# Mutational analysis of a nanobody designed against a thioredoxin family protein

The starting design was a 124-residue nanobody (VHH) modelled against a thioredoxin family protein from Sinorhizobium, with CDR1, CDR2, CDR3 and one framework face all meeting the target. All structures and binding effects described here are computational predictions, not experimental findings.

Target sequence: MPLMRVGTSNFQKEVLKSAEPVIAIFSTEGCGPCERIETDLERMATELAGKAKVVKIDIVETPELAEQYGVCALPTLAIFKDGDLIDIMVGAQPGLRSWILLFKQRRTQGDHDSKGAPHS

Starting nanobody sequence: QVQLQESGGGLVQAGGSLRLSCAASGRTDSINFMGWFRQAPGKEREFVAAIYDYGYKRYDADSVKGRFAISRDNAKNTVYLQMNSLKPEDTAVYYCAALTIRGSGSSGDFKYYWGQGTQVTVSS

Predicted starting complex, target first:
Amino acid sequence: MPLMRVGTSNFQKEVLKSAEPVIAIFSTEGCGPCERIETDLERMATELAGKAKVVKIDIVETPELAEQYGVCALPTLAIFKDGDLIDIMVGAQPGLRSWILLFKQRRTQGDHDSKGAPHS
Amino acid sequence: QVQLQESGGGLVQAGGSLRLSCAASGRTDSINFMGWFRQAPGKEREFVAAIYDYGYKRYDADSVKGRFAISRDNAKNTVYLQMNSLKPEDTAVYYCAALTIRGSGSSGDFKYYWGQGTQVTVSS
Repeated sequence: MPLMRVGTSNFQKEVLKSAEPVIAIFSTEGCGPCERIETDLERMATELAGKAKVVKIDIVETPELAEQYGVCALPTLAIFKDGDLIDIMVGAQPGLRSWILLFKQRRTQGDHDSKGAPHS
Repeated sequence: QVQLQESGGGLVQAGGSLRLSCAASGRTDSINFMGWFRQAPGKEREFVAAIYDYGYKRYDADSVKGRFAISRDNAKNTVYLQMNSLKPEDTAVYYCAALTIRGSGSSGDFKYYWGQGTQVTVSS
């Protein structure tokens, strides 16, 4: 099942205001290193249903989002929680699955996390 | 470096057609994608269409709904946007964009290049 596509028009709703953590891949068609990772992410999106969202941001269509988050290489993966970018991985790195699954150990800055739900 | 020059903008009545052109110069062998964005007064710039170096094409379905067609003349390093059945809401500055990707193995660095823009005005 293909990943949900996110662009400028739905980024706030689907990423920043998501009740779940969001794993985003910045990629595009014909990016060799991206293809293997996207296949793995499609599988993980099913595994993480109800716990995290996995989305694709196509940098051909979204130059403003790439600029906003300092993304200048493909693939780039980002984890968003409570409206904040909390981690980033540049390139097709080994250990991707382990890196993604640690999202629940990562914390947003400045909030008392013992009381809050993770959303913005 | 890549330089982009748009042409073909102008004033047209609703229901009419225009053909925009974008000629690329400089290090054009490094271009992976070319495309079009537009920006209406008071609105954010939005994606319109792109064509990949493999000939694959992408359109923003909501804004163009089968009315626009992107094409490329590789011999001239020129990309065209054929705009048909124009509506007043298509009024905008249209920007040509090019994207280069360079890299190896695990990642590819990318960079955007932009033209100066060409005005399209659709009167009712």

Residues are numbered sequentially along each chain, not by an antibody scheme. In CDR3, binder F110 lay among target I59, A66 and V71 to L74. The backbones of binder F110, G108 and S106 hydrogen-bonded to those of target C72, L74 and A92, respectively. Binder Y112 rested against target I59 and P63 and hydrogen-bonded to the I59 backbone, while binder L99 also touched I59.

Binder F33, Y52 and Y56 covered the patch formed by target T28, E29 and V60. Binder R58 formed a salt bridge with target E61 but lay near the like-charged R5. From the framework, F37, F47 and W114 covered target E61 and P63, and R45 paired with target E64.

All mutations were in the binder. Each variant was built on and compared with the template, meaning the best design up to that point.

## 1. Y56H, G105L, D109G

The Y56H/G105L/D109G variant was predicted to bind less tightly than the template and was set aside. H56 hydrogen-bonded to target E29, against which the tyrosine had rested. In CDR3, L105 reached target C31 and L74, where glycine had only grazed P33, and G109 gained a backbone hydrogen bond to target C72. However, binder F37, Y52 and L99 lost contact with target E61, E29 and I59, respectively. The local gains may have come at the expense of the wider fit.

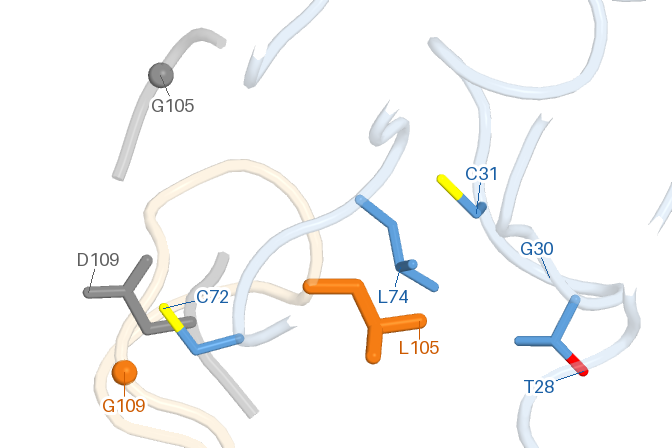
G105L and D109G near target C31, C72 and L74, with the old binder laid onto the new pose (old side chains gray, new ones orange, target residues blue). Here and below, any dashes link polar atoms that lie close in one sampled model; a bond that most other predictions lack is treated as absent in the text.

## 2. Y56I, R58E

With Y56I and R58E in CDR2, predicted binding worsened, and the template was retained. I56 did not maintain the tyrosine's contact with target E29. Reversing the charge at binder position 58 relieved the proximity to target R5 but replaced the E61 salt bridge with two neighboring carboxylates. Repulsion on this acidic surface was a plausible cause.

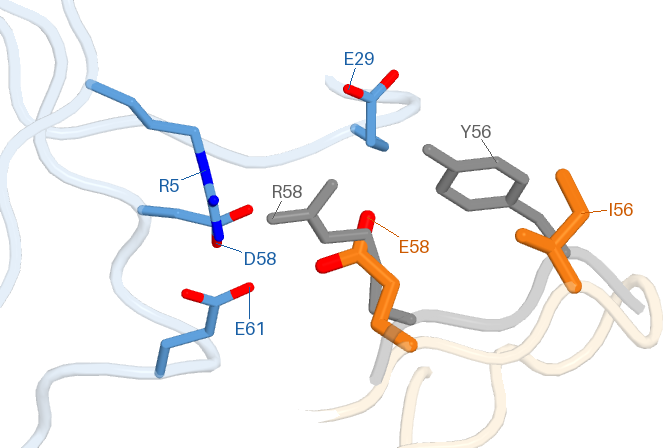
R58E and Y56I with target R5, E29, D58 and E61.

## 3. Y52L, F110W, Y112H

The Y52L, F110W and Y112H mutations severely compromised predicted affinity and were discarded. No reliable binding mode emerged, so new contacts could not be assigned. Y52L removed a hydroxyl that had bonded to target T28. Tryptophan may have been too large for the hydrophobic site around binder F110, and histidine too short to reach the target I59 backbone.

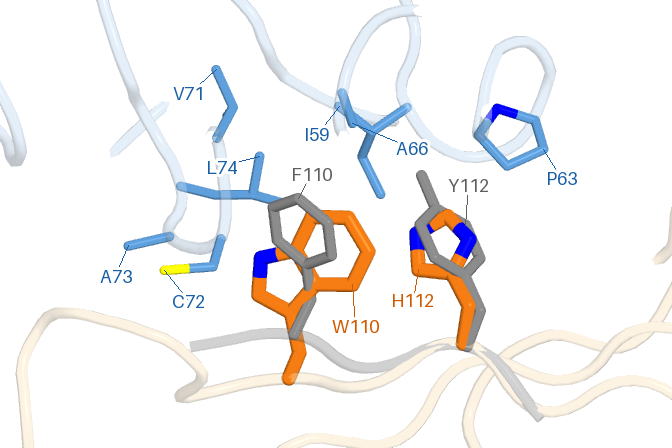
F110W and Y112H near target I59, P63 and V71 to L74, with the variant laid onto the template's pose.

## 4. R58L, Y112E

Together, R58L and Y112E greatly destabilized the modelled complex, and neither was kept. The binder could not be placed with confidence. Leucine could not reproduce the salt bridge to target E61, while glutamate put a charge where an aromatic ring had covered target I59 and P63, a potentially costly exchange on a nonpolar surface.

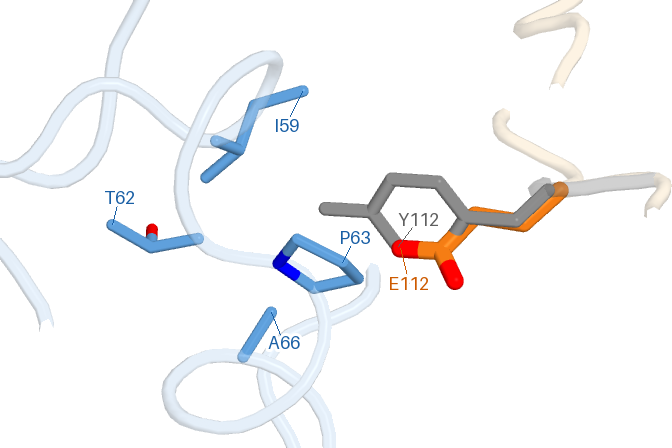
Y112E near target I59, P63 and A66, with the variant laid onto the template's pose.

## 5. S107T, F110D

When S107T and F110D were introduced, the predicted complex was much weaker, and the template stood. The docking geometry was again uncertain. Binder S107 had only brushed target L74, P75 and G91, whereas F110 had filled a largely hydrophobic site. The likelier culprit was therefore aspartate, whose charge is expensive to bury.

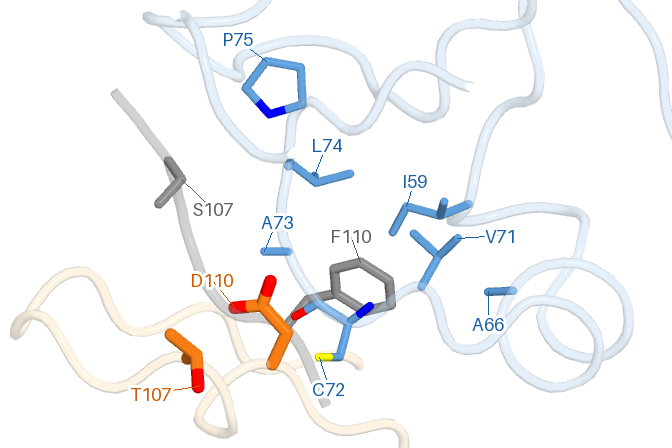
F110D and S107T near target I59, A66 and V71 to P75, with the variant laid onto the template's pose.

## 6. Y52K, L99W, I101Y

The variant carrying Y52K, L99W and I101Y was expected to bind less tightly than the template and was dropped. K52 only skimmed target E29 and G30, giving up the tyrosine's T28 hydrogen bond and V60 contact. In CDR3, W99 extended from target I59 to T28 and V60, and Y101 settled against target C31 and L74. Binder F37 and Y56 lost their contacts with target E61 and E29. The added aromatic surface brought no net benefit, although the contacts did not identify which mutation was responsible.

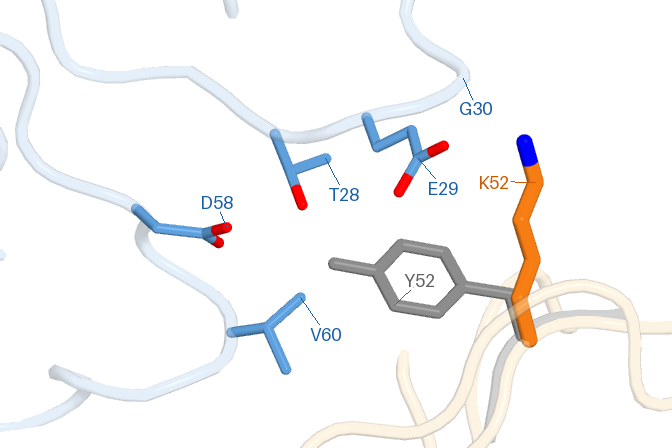
Y52K with target T28, E29, G30, D58 and V60.

## 7. F33L, G105I

For F33L with G105I, computed binding worsened, so the template was unchanged. In CDR1, L33 kept only a marginal contact with target V60, where phenylalanine had covered both T28 and V60. I105 reached target T28, C31 and L74, while binder Y52 lost T28 and E29, and F37 lost E61. Binder R58 gained bonds to target T28 and D58. This rearrangement resembled variant 1, suggesting that bulk at binder position 105 disturbed the surrounding interface.

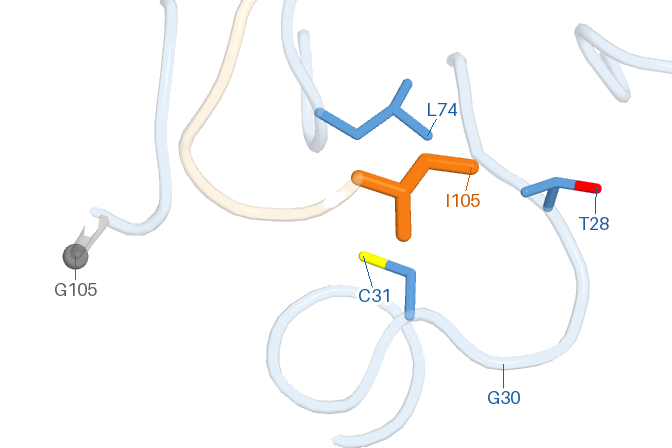
G105I near target T28, C31 and L74, with the old binder laid onto the new pose.

## 8. L99I, G108K, Y112R

The CDR3 mutations L99I, G108K and Y112R sharply reduced predicted affinity and were not adopted. The model gave no dependable arrangement of the complex. Binder L99 and Y112 had both contacted target I59, and G108 had paired with the target L74 backbone. Glycine permits close approaches and backbone angles that lysine may not have accommodated.

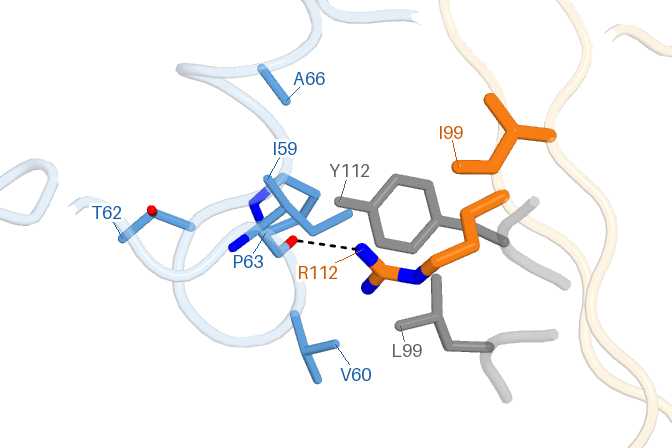
Y112R and L99I with target I59, V60, P63 and A66.

## 9. Y54V, S107A, Y112R

Combining Y54V, S107A and Y112R left the predicted stability of the complex essentially unchanged, and the template was kept. V54 lost a faint contact with target G30, and A107 remained as peripheral as serine. R112 gave up nonpolar contact with target I59 but preserved both the hydrogen bond to its backbone and the P63 contact. Binder K57 also gained a salt bridge to target E29.

Arginine's long chain and hydrogen-bond donors apparently substituted for much of the tyrosine. This pointed to L99I or G108K as the greater problem in variant 8.

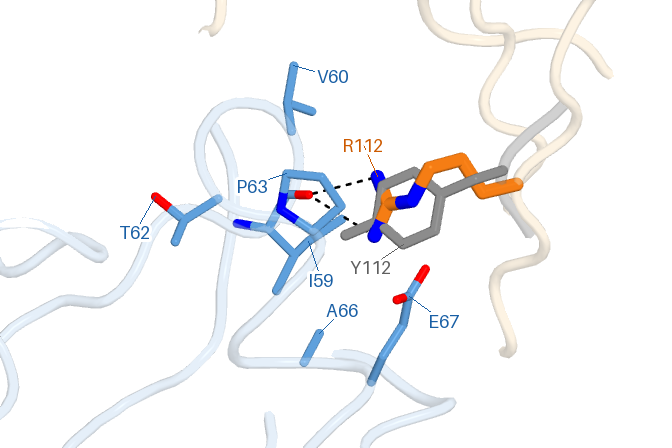
Y112R with target I59, P63, A66 and neighboring residues.

## 10. F33A, Y52L

When F33A and Y52L were introduced, the predicted complex was tighter, and this variant became the template. A33 retained only a slight contact with target V60. L52 still touched target E29 but lost the T28 hydrogen bond and V60 contact. Binder Y56 lost target E29, and binder R58 lost both its E61 salt bridge and its unfavorable proximity to R5.

These mostly lost contacts did not explain the gain, though relief of crowding or repulsion was possible. The tolerance of Y52L here suggested that F110W or Y112H had undermined variant 3.

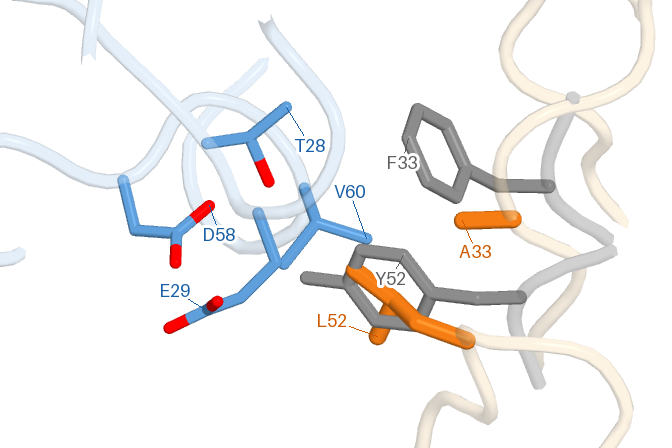
Y52L and F33A with target T28, E29, D58 and V60.

## 11. G108P, F110R, Y112S

The G108P/F110R/Y112S variant was predicted to bind far less tightly than the new template and was abandoned. Its position on the target could not be established. Proline lacks an amide hydrogen and restricts the backbone, which may have disrupted pairing with target L74. Arginine brought charge to the hydrophobic site of binder F110, and serine removed the ring covering target I59 and P63. Any of these could have contributed.

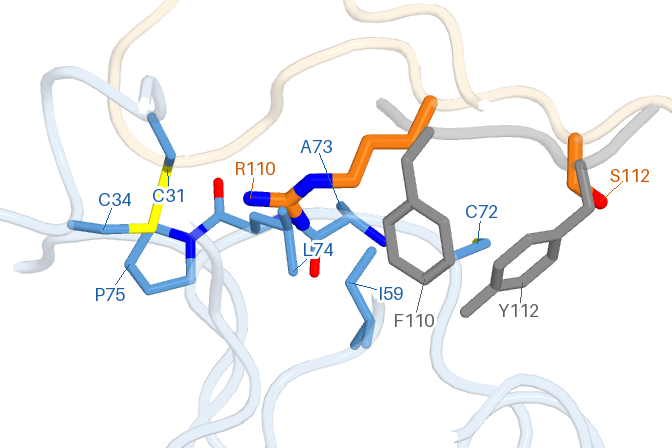
F110R and Y112S near target I59 and C72 to P75, with the variant laid onto the template's pose.

## 12. G105T, Y112S

With G105T and Y112S, predicted binding worsened greatly, and both were rejected. T105 grazed target P33 much as glycine had. S112 made no persistent contact, forfeiting the tyrosine's interactions with target I59 and P63, and binder F110 lost target A66. Y112S was therefore the likelier cause. Unlike tyrosine or arginine, serine appeared too short to span the gap.

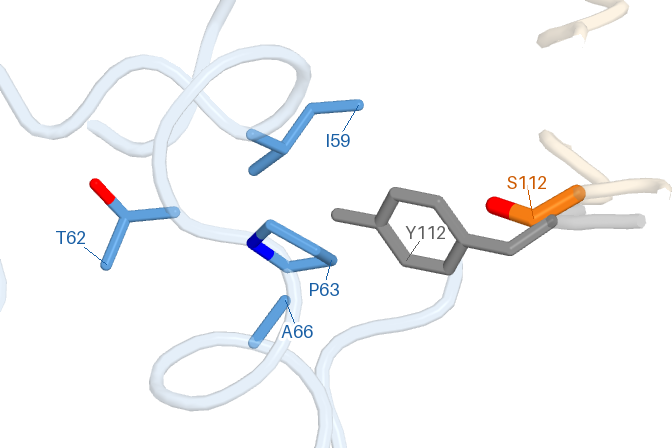
Y112S with target I59, T62, P63 and A66.

## 13. A33I, K57I, S106F

The A33I, K57I and S106F mutations heavily compromised computed affinity and were not carried forward. I33 made fuller contact with target V60, while I57 lost the lysine's slight contact with target E29. F106 abandoned the backbone hydrogen bond to target A92 and lay instead against G30, C31 and L74. The binder shifted as a whole, and its L52 lost target E29. The phenyl ring may have drawn CDR3 toward a different hydrophobic patch.

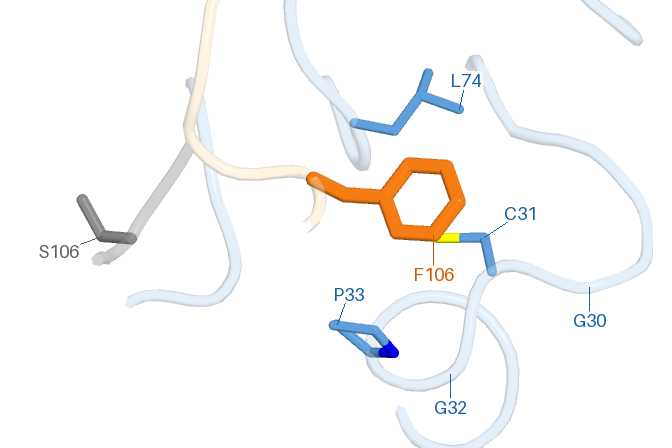
S106F near target G30, C31 and L74, with the old binder laid onto the new pose.

## 14. L52Y, Y56R, S106D

Together, L52Y, Y56R and S106D stabilized the predicted complex, and this variant became the template. The restored Y52 kept the leucine's contact with target E29, regained V60 and hydrogen-bonded to T28 and D58. R56 formed a salt bridge with target E29, where tyrosine had no longer held a stable contact. D106 preserved the backbone bond to target A92 while adding a G91 contact and a salt bridge with target R36.

Binder A33 also settled against target V60, although binder R58 again approached target R5. Charge complementarity at two separate sites probably helped, but no single mutation could be credited.

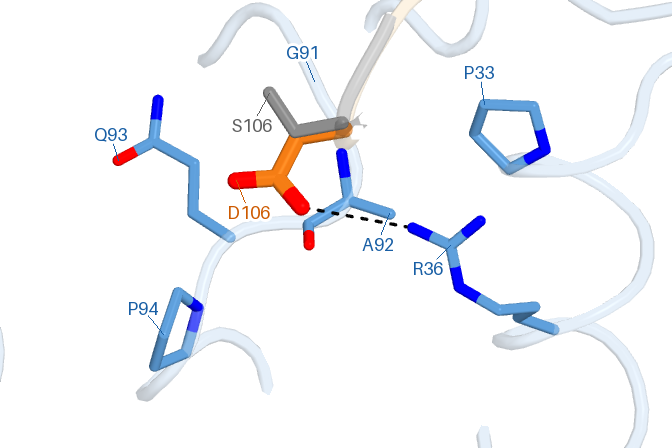
S106D with target P33, R36, G91 and A92.

## 15. Y54V, D106A, F110A

When Y54V, D106A and F110A were introduced, the predicted complex was weaker, and the template was retained. V54 lost the tyrosine's contact with target G30. A106 kept the backbone bond to target A92 but lost the R36 salt bridge. A110 kept the backbone bond to target C72 and contact with L74, but vacated the rest of the hydrophobic site. Backbone pairing thus survived, and the missing side-chain interactions probably accounted for the decline.

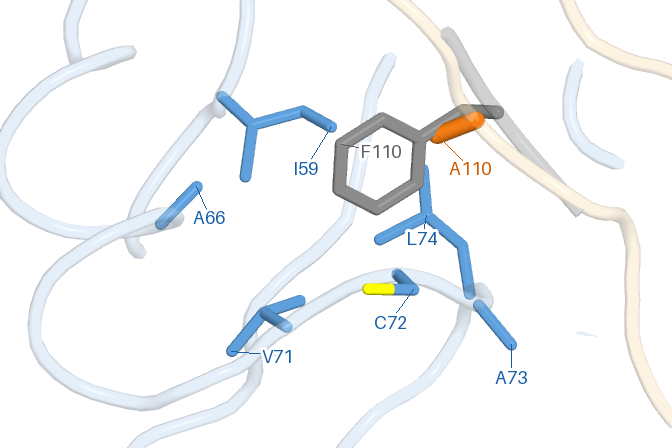
F110A with target I59, A66 and V71 to L74.

## Final design and interface preferences

Variant 14 was the best design overall, with a confidently modelled interface and far better predicted binding than the start. It differed from the starting nanobody by F33A, Y56R and S106D.

Final nanobody sequence: QVQLQESGGGLVQAGGSLRLSCAASGRTDSINAMGWFRQAPGKEREFVAAIYDYGRKRYDADSVKGRFAISRDNAKNTVYLQMNSLKPEDTAVYYCAALTIRGSGDSGDFKYYWGQGTQVTVSS

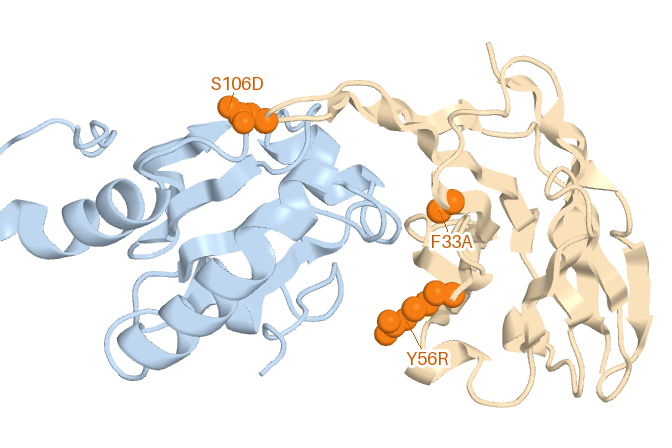
The final complex, with the target in pale blue, the binder in pale orange and side chains that differ from the start as orange spheres.

The predictions favored a CDR3 that paired with the target backbone at C72, L74 and A92, with glycine retained at binder position 108. They favored phenylalanine at binder position 110, in the site lined by target I59, A66 and V71 to L74. Position 112 suited tyrosine, or possibly arginine, reaching target P63 and the I59 backbone. Binder L99 stayed against target I59, and the framework kept its aromatic cover over E61 and P63 and its salt bridge to E64.

Around this core, the favored combination was a small residue at binder position 33, tyrosine at 52 bonding to target T28 and D58, arginine at 56 facing target E29, and aspartate at 106 facing target R36. Binder R58 also paired with E29 in the final model.

The predictions disfavored variants with charge or altered size at binder position 110, serine, histidine or glutamate at 112, substitutions at 108, bulk at 105 or 106, or glutamate at 58. Because mutations were always tested in combination, these individual preferences remain inferences.